Antibody design against Micrococcales excisionase

Target, excisionase from Micrococcales: MPDTLTGRYVTQSTAAEYLNVTDRTIRNLIARGDLTGYRLGARAIRVDRAELDALLTPIPTAGDHR

Starting antibody Fv, numbered sequentially along each chain: VH: EVQLVQSGAEVKKPGESLKISCKGSGYNFTRFRIGWVRQMPGKGLEWMGIINPAFSNTRYSPSFQGQVTISADKSITTAYLQWSSLKASDTAMYYCARFPFLLYGSGKLLWGQGTLVTVSS VL: DIVMTQTPLSSPVTLGQPASISCRSSQSLLFDNDKNLLSWLQQRPGQPPRLLIYEASNRASGVPDRFSGSGAGTDFTLKISRVEAEDVGVYYCMQSVQLPITFGGGTKVEIK

Predicted complex (target, then binder):
Amino acid sequence: MPDTLTGRYVTQSTAAEYLNVTDRTIRNLIARGDLTGYRLGARAIRVDRAELDALLTPIPTAGDHR
Amino acid sequence: EVQLVQSGAEVKKPGESLKISCKGSGYNFTRFRIGWVRQMPGKGLEWMGIINPAFSNTRYSPSFQGQVTISADKSITTAYLQWSSLKASDTAMYYCARFPFLLYGSGKLLWGQGTLVTVSS
Amino acid sequence: DIVMTQTPLSSPVTLGQPASISCRSSQSLLFDNDKNLLSWLQQRPGQPPRLLIYEASNRASGVPDRFSGSGAGTDFTLKISRVEAEDVGVYYCMQSVQLPITFGGGTKVEIK
């Protein structure tokens, strides 16, 4: 399978390692809707890596007062 | 300046379709979510649902699932709320709101001016 | 769903006197043993809601310091130290710890 397809959706524990947070934090972010939980089969939950990357906000530079 | 500007008031009849808009400006539209909130005349606030424009993924309140469609067009920094068939009970004020992700700053919740929708025979 | 209960429903207050509004949630609003994800909104007559307080106690930009929030877990309070005419309106608590987002029923503050 293509690496991009395999690597796009990750486990909750992989997402936790990626953001350097706990598995509980990932579950809580899913519960509040900051991350989307995708079912794989009956019980497994996956997270989109692109959504994880989007949570990391660059610090604004000059002229950006948001 | 940072603002959400909603489309104007609507007077409709039951059974008609409607799509109202919420245009964000002055900020990076895809770094925030847009939510929709209903306020029926003389009543409180009801969260209808939310969209992340970056991925077009939506979540709806159970009370509104299947009743409305939330969408966004990030190329024009605009979110939408639409009905395929309005009912008289849809008469309300509808607000869009910019909902921050927790990590971006919870203090950045921002409200549009509201769109009054009146549905009567 | 997290049920948010506000008291009182109406708070008539003499101008210049304090007001206190309570919000109770059916579940803890504490996120990750860190932040209480409780917000206070003000809706003046004929206007959209406005963010006053986020994370239980932080004032939003441009909010006067006569507004203060406190509480944790399931019990939260908004205080206005000296009510002014411009403070008339309805105040809502809002939780954002989980979807669906839910609001308290509102507290009407008015001058008597």

Nothing here is measured experimentally; all structures and binding effects are computational predictions.

1. Is heavy-chain F101I/light-chain D32K likely to hurt the interaction with the target? Prediction: Yes, severely. In the starting design, heavy-chain Phe101 rests against target Asp34 and Leu55, while light-chain Asp32 hydrogen-bonds to target Thr25 and Asn28. The variant cannot be placed reliably, so the cause is uncertain, but isoleucine lacks the broad ring and lysine cannot accept hydrogen bonds as aspartate does. The starting sequence remains the working design.

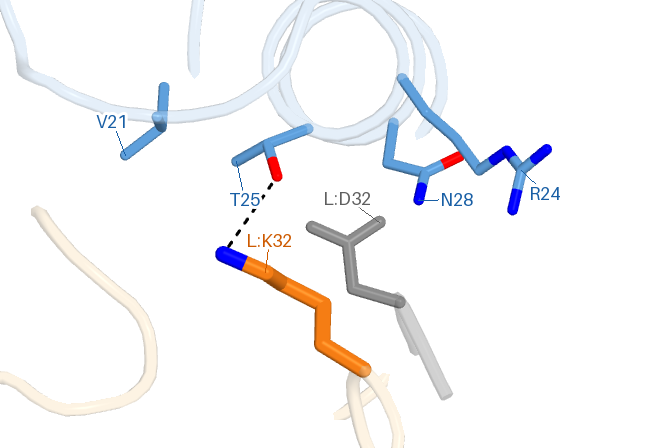
Light-chain D32K near target Thr25 and Asn28, with the old side chain gray, the new one orange and target residues blue. The close-ups each come from a single predicted structure, whose polar contacts are dashed; the text counts only contacts that most of the models share.

2. Does light-chain F31H/D32Y improve binding, or is it a liability? Prediction: It is a serious liability. Light-chain Phe31 lies against Asn28, Leu29 and Arg32 on a target helix, beside the hydrogen bonds of light-chain Asp32. Histidine may be too polar for this patch, or tyrosine too bulky, but there is no dependable model to decide. Neither replacement is kept.

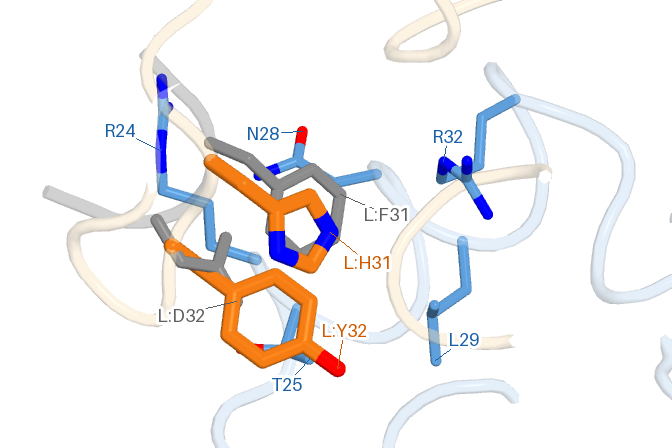
Light-chain F31H/D32Y, overlaid on the earlier pose, near target Thr25, Asn28, Leu29 and Arg32.

3. Does heavy-chain Y104I make this binder stickier? Prediction: No, far less sticky. Tyr104 hydrogen-bonds to the backbone of target Ala54 and leans on target Thr57. The variant's contacts are uncertain, but isoleucine has neither hydroxyl nor ring, suggesting that hydrophobic bulk alone is insufficient here. Tyrosine stays.

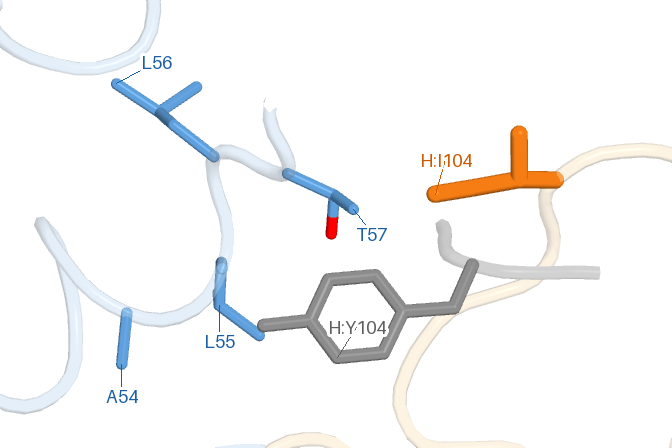
Heavy-chain Y104I, overlaid on the earlier pose, beside target Ala54 through Thr57.

4. How does heavy-chain R31F affect complex formation? Prediction: Complex formation is disfavoured. Arg31 touches target Thr57 and hydrogen-bonds to it. Phenylalanine's ring cannot donate that bond, a plausible reason for the decline, although no trustworthy arrangement emerges to confirm it. The working design keeps arginine.

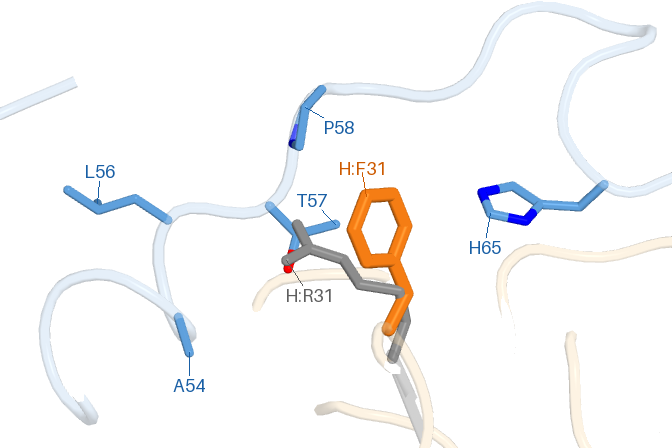
Heavy-chain R31F near target Leu56, Thr57 and Pro58.

5. What does light-chain D32H/Q98Y do to binding? Prediction: It greatly impairs binding. Light-chain Asp32 bonds to target Thr25 and Asn28, and light-chain Gln98 sits against target Ala31. Rings might fit poorly this close to the helix, but the new geometry is unresolved and neither replacement can be blamed alone. Both are dropped.

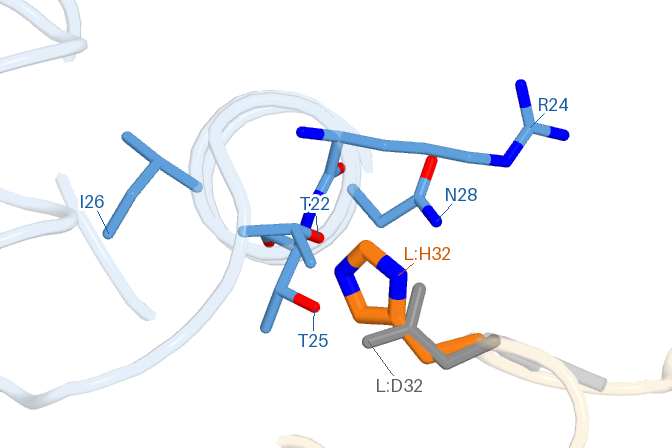
Light-chain D32H, overlaid on the earlier pose, near target Arg24, Thr25 and Asn28.

6. Is heavy-chain R33W likely to hurt the interaction? Prediction: Yes, badly. Despite lying near the positive target Arg32, heavy-chain Arg33 forms a salt bridge with target Asp34 and a hydrogen bond to the target Gly33 backbone. The variant has no clear placement, but uncharged tryptophan cannot keep the salt bridge, which probably contributes. Arginine remains.

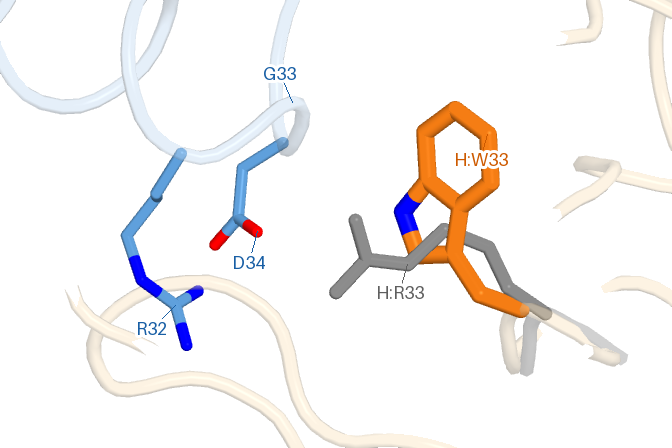
Heavy-chain R33W, overlaid on the earlier pose, with target Arg32, Gly33 and Asp34.

7. Does light-chain S96D improve binding, or is it a liability? Prediction: It improves binding. Ser96 uses its backbone to hydrogen-bond to target Arg32. Aspartate preserves that bond and adds a salt bridge to the same arginine, so the gain probably comes from placing a negative charge beside a positive one. S96D enters the working design.

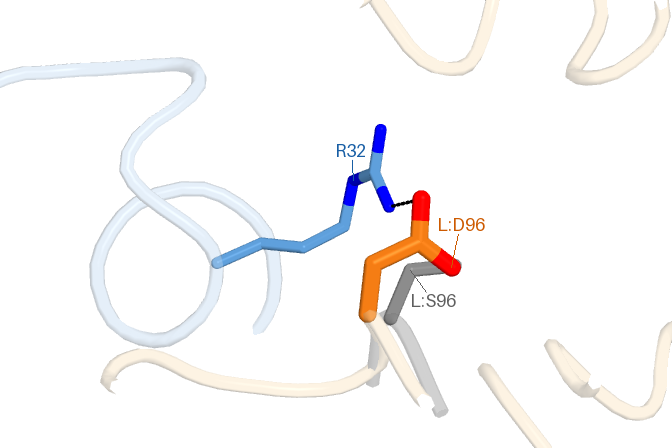
Light-chain S96D beside target Arg32.

8. Does light-chain L99P make the binder stickier? Prediction: No, less sticky. Leu99 shares a backbone-to-backbone hydrogen bond with target Ala31 and contacts target Arg32 and Gly33. Proline, which has no backbone NH, retains only the Arg32 contact. Light-chain Gln98 also leaves target Ala31, and heavy-chain Arg33 loses its bond to target Gly33. A new bond from heavy-chain Arg31 to the target Ala54 backbone apparently cannot compensate, and leucine stays.

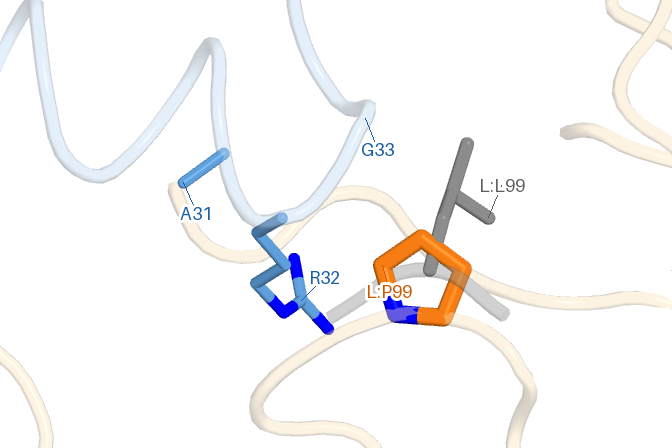
Light-chain L99P with target Ala31, Arg32 and Gly33.

9. What is the outcome of heavy-chain F101P for complex formation? Prediction: Complex formation is disfavoured. Phe101 covers target Asp34 and Leu55, whereas proline merely grazes target Arg32. Its compact ring probably cannot span the same surface, and the replacement is discarded.

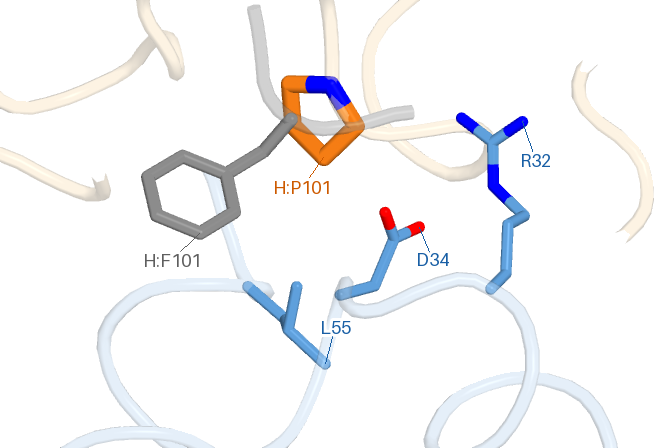
Heavy-chain F101P with target Arg32, Asp34 and Leu55.

10. What does light-chain I101Y do to binding? Prediction: It enhances binding. Ile101 makes no lasting contact with the target, but tyrosine lies against target Arg32 and hydrogen-bonds to its backbone. The longer reach and polar tip seem to outweigh the loss of contact between light-chain Phe31 and that arginine. I101Y is carried forward.

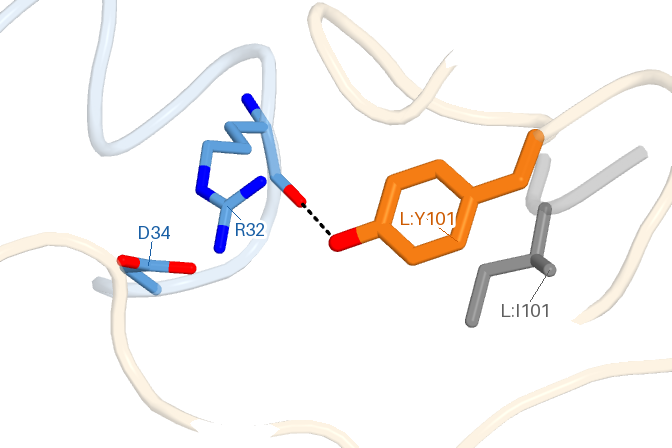
Light-chain I101Y near target Arg32 and Asp34.

11. Is heavy-chain F55M/N57G likely to hurt the interaction? Prediction: Yes, it likely does. Phe55 meets target Ala50, Glu51 and Ala54, while methionine reaches only the first two. Glycine, lacking a side chain, gives up the hydrogen bonds from heavy-chain Asn57 to target Thr36 and Glu51. Either loss could be responsible, and the working design is unchanged.

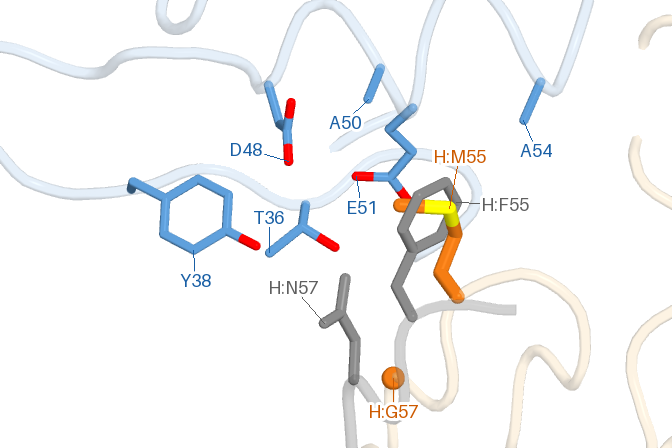
Heavy-chain F55M/N57G with target Thr36, Ala50, Glu51 and Ala54.

12. Does heavy-chain L102Y/L103Y improve binding, or is it a liability? Prediction: It improves binding. Tyr102 keeps leucine's contact with target Arg32 and its backbone hydrogen bond to target Asp34. In the working design, Leu103 only brushes target Leu29, Asp34 and Leu55, whereas Tyr103 settles against Leu29. Light-chain Phe31 regains contact with target Arg32, though heavy-chain Pro100 loses a backbone bond to it. The larger rings may fill the interface better, but credit belongs to the pair, and both are kept.

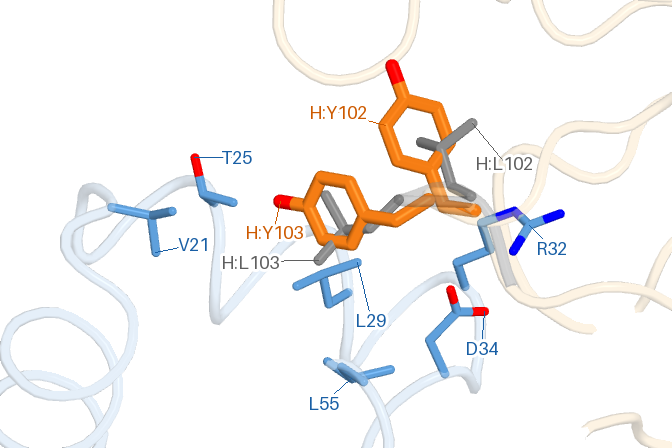
Heavy-chain L102Y/L103Y with target Leu29, Arg32, Asp34 and Leu55.

13. Does light-chain F31N/D96N make the binder stickier? Prediction: No, much less sticky. The replacements remove both the ring that covers target Asn28, Leu29 and Arg32 and the charge that pairs with that arginine. Both losses may matter, but this step yields no reliable structure and does not separate them. Neither replacement is adopted.

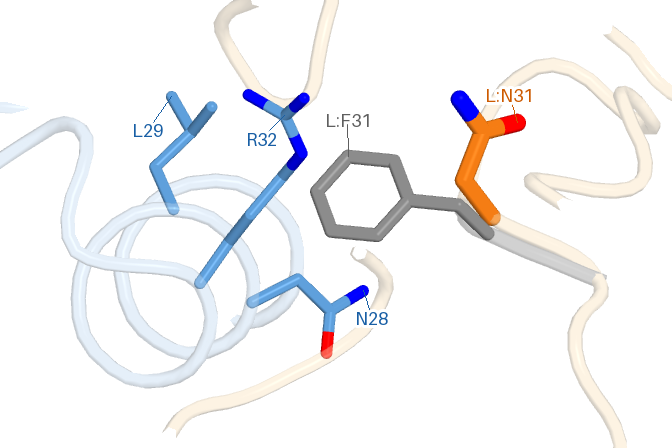
Light-chain F31N, overlaid on the earlier pose, with target Asn28, Leu29 and Arg32.

14. How does heavy-chain N57T/Y102F affect complex formation? Prediction: It is essentially unaffected. Phe102 preserves tyrosine's contact with target Arg32 and its backbone bond to target Asp34, suggesting that the hydroxyl is dispensable. Thr57 loses asparagine's hydrogen bonds and only skims target Thr36, Tyr38 and Glu51, while heavy-chain Tyr104 no longer rests on target Thr57. The contacts do not explain why these losses cost so little. The working design stays as it is.

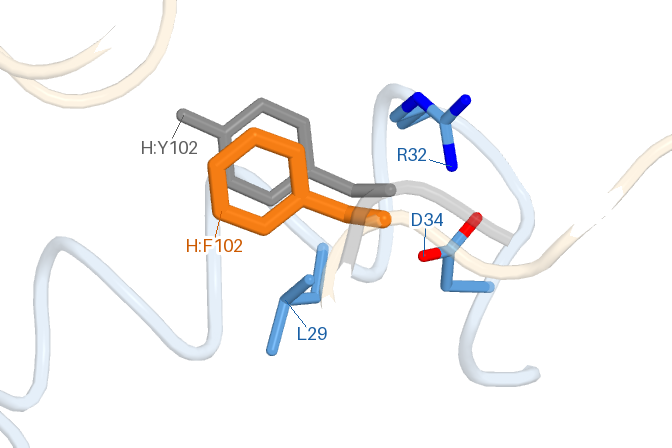
Heavy-chain Y102F near target Leu29, Arg32 and Asp34.

15. What does heavy-chain R33D/Y102F do to binding? Prediction: It strongly impairs binding. Heavy-chain Asp33 puts a negative charge beside target Asp34, losing both the salt bridge and the bond to target Gly33. Heavy-chain Arg59 now bonds to that glycine and heavy-chain Pro100 to target Arg32, while light-chain Tyr101 stops packing against that arginine. Heavy-chain Phe102 again keeps its contacts, so charge reversal is the likelier cause, though it is not tested alone. The pair is dropped.

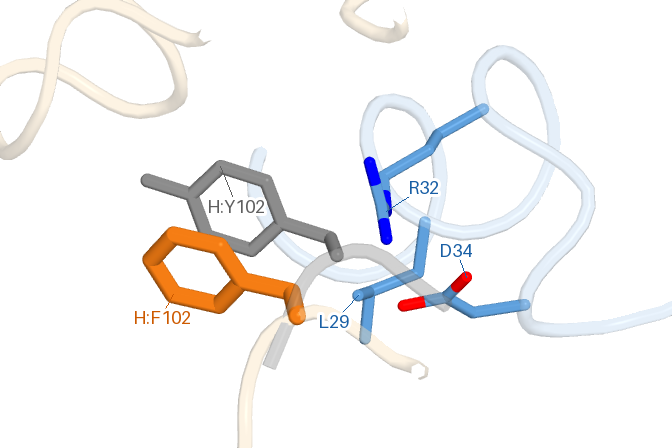
Heavy-chain Y102F with target Leu29, Arg32 and Asp34.

The best design combines light-chain S96D/I101Y with heavy-chain L102Y/L103Y and is predicted to bind far better than the start.

Final sequence: VH: EVQLVQSGAEVKKPGESLKISCKGSGYNFTRFRIGWVRQMPGKGLEWMGIINPAFSNTRYSPSFQGQVTISADKSITTAYLQWSSLKASDTAMYYCARFPFYYYGSGKLLWGQGTLVTVSS VL: DIVMTQTPLSSPVTLGQPASISCRSSQSLLFDNDKNLLSWLQQRPGQPPRLLIYEASNRASGVPDRFSGSGAGTDFTLKISRVEAEDVGVYYCMQDVQLPYTFGGGTKVEIK

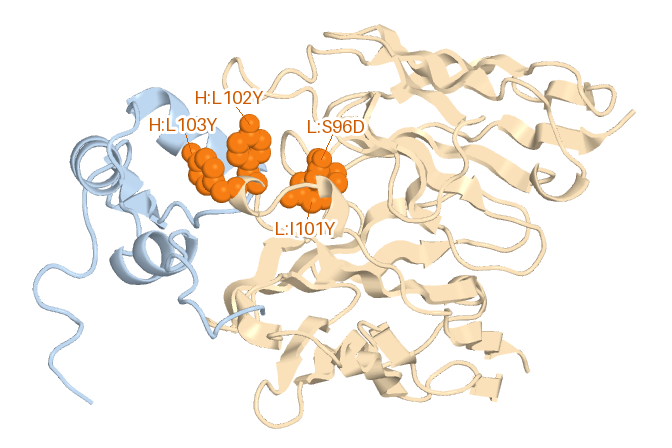
The whole final complex, with the target pale blue, the binder pale orange and side chains that differ from the start as orange spheres.

The predictions favour a binder that surrounds target Arg32 and matches the charges around it. Acidic light-chain Asp96 pairs with that arginine, while aromatic light-chain Phe31, light-chain Tyr101 and heavy-chain Tyr102 lie against it. Basic heavy-chain Arg33 pairs with target Asp34, and light-chain Leu99 supplies a backbone bond to target Ala31.

Around this centre, they favour aromatic heavy-chain residues: Tyr103 on target Leu29, Phe101 on target Leu55, and Phe55 and Tyr104 near target Ala54. Hydrogen-bonding side chains appear to suit heavy-chain position 31 and light-chain position 32, although the latter is only ever changed alongside another residue. Heavy-chain position 57 seems more tolerant.

The predictions argue against removing the matched charges, trading interface rings for smaller side chains, or introducing proline where a backbone bond or broad contact is needed.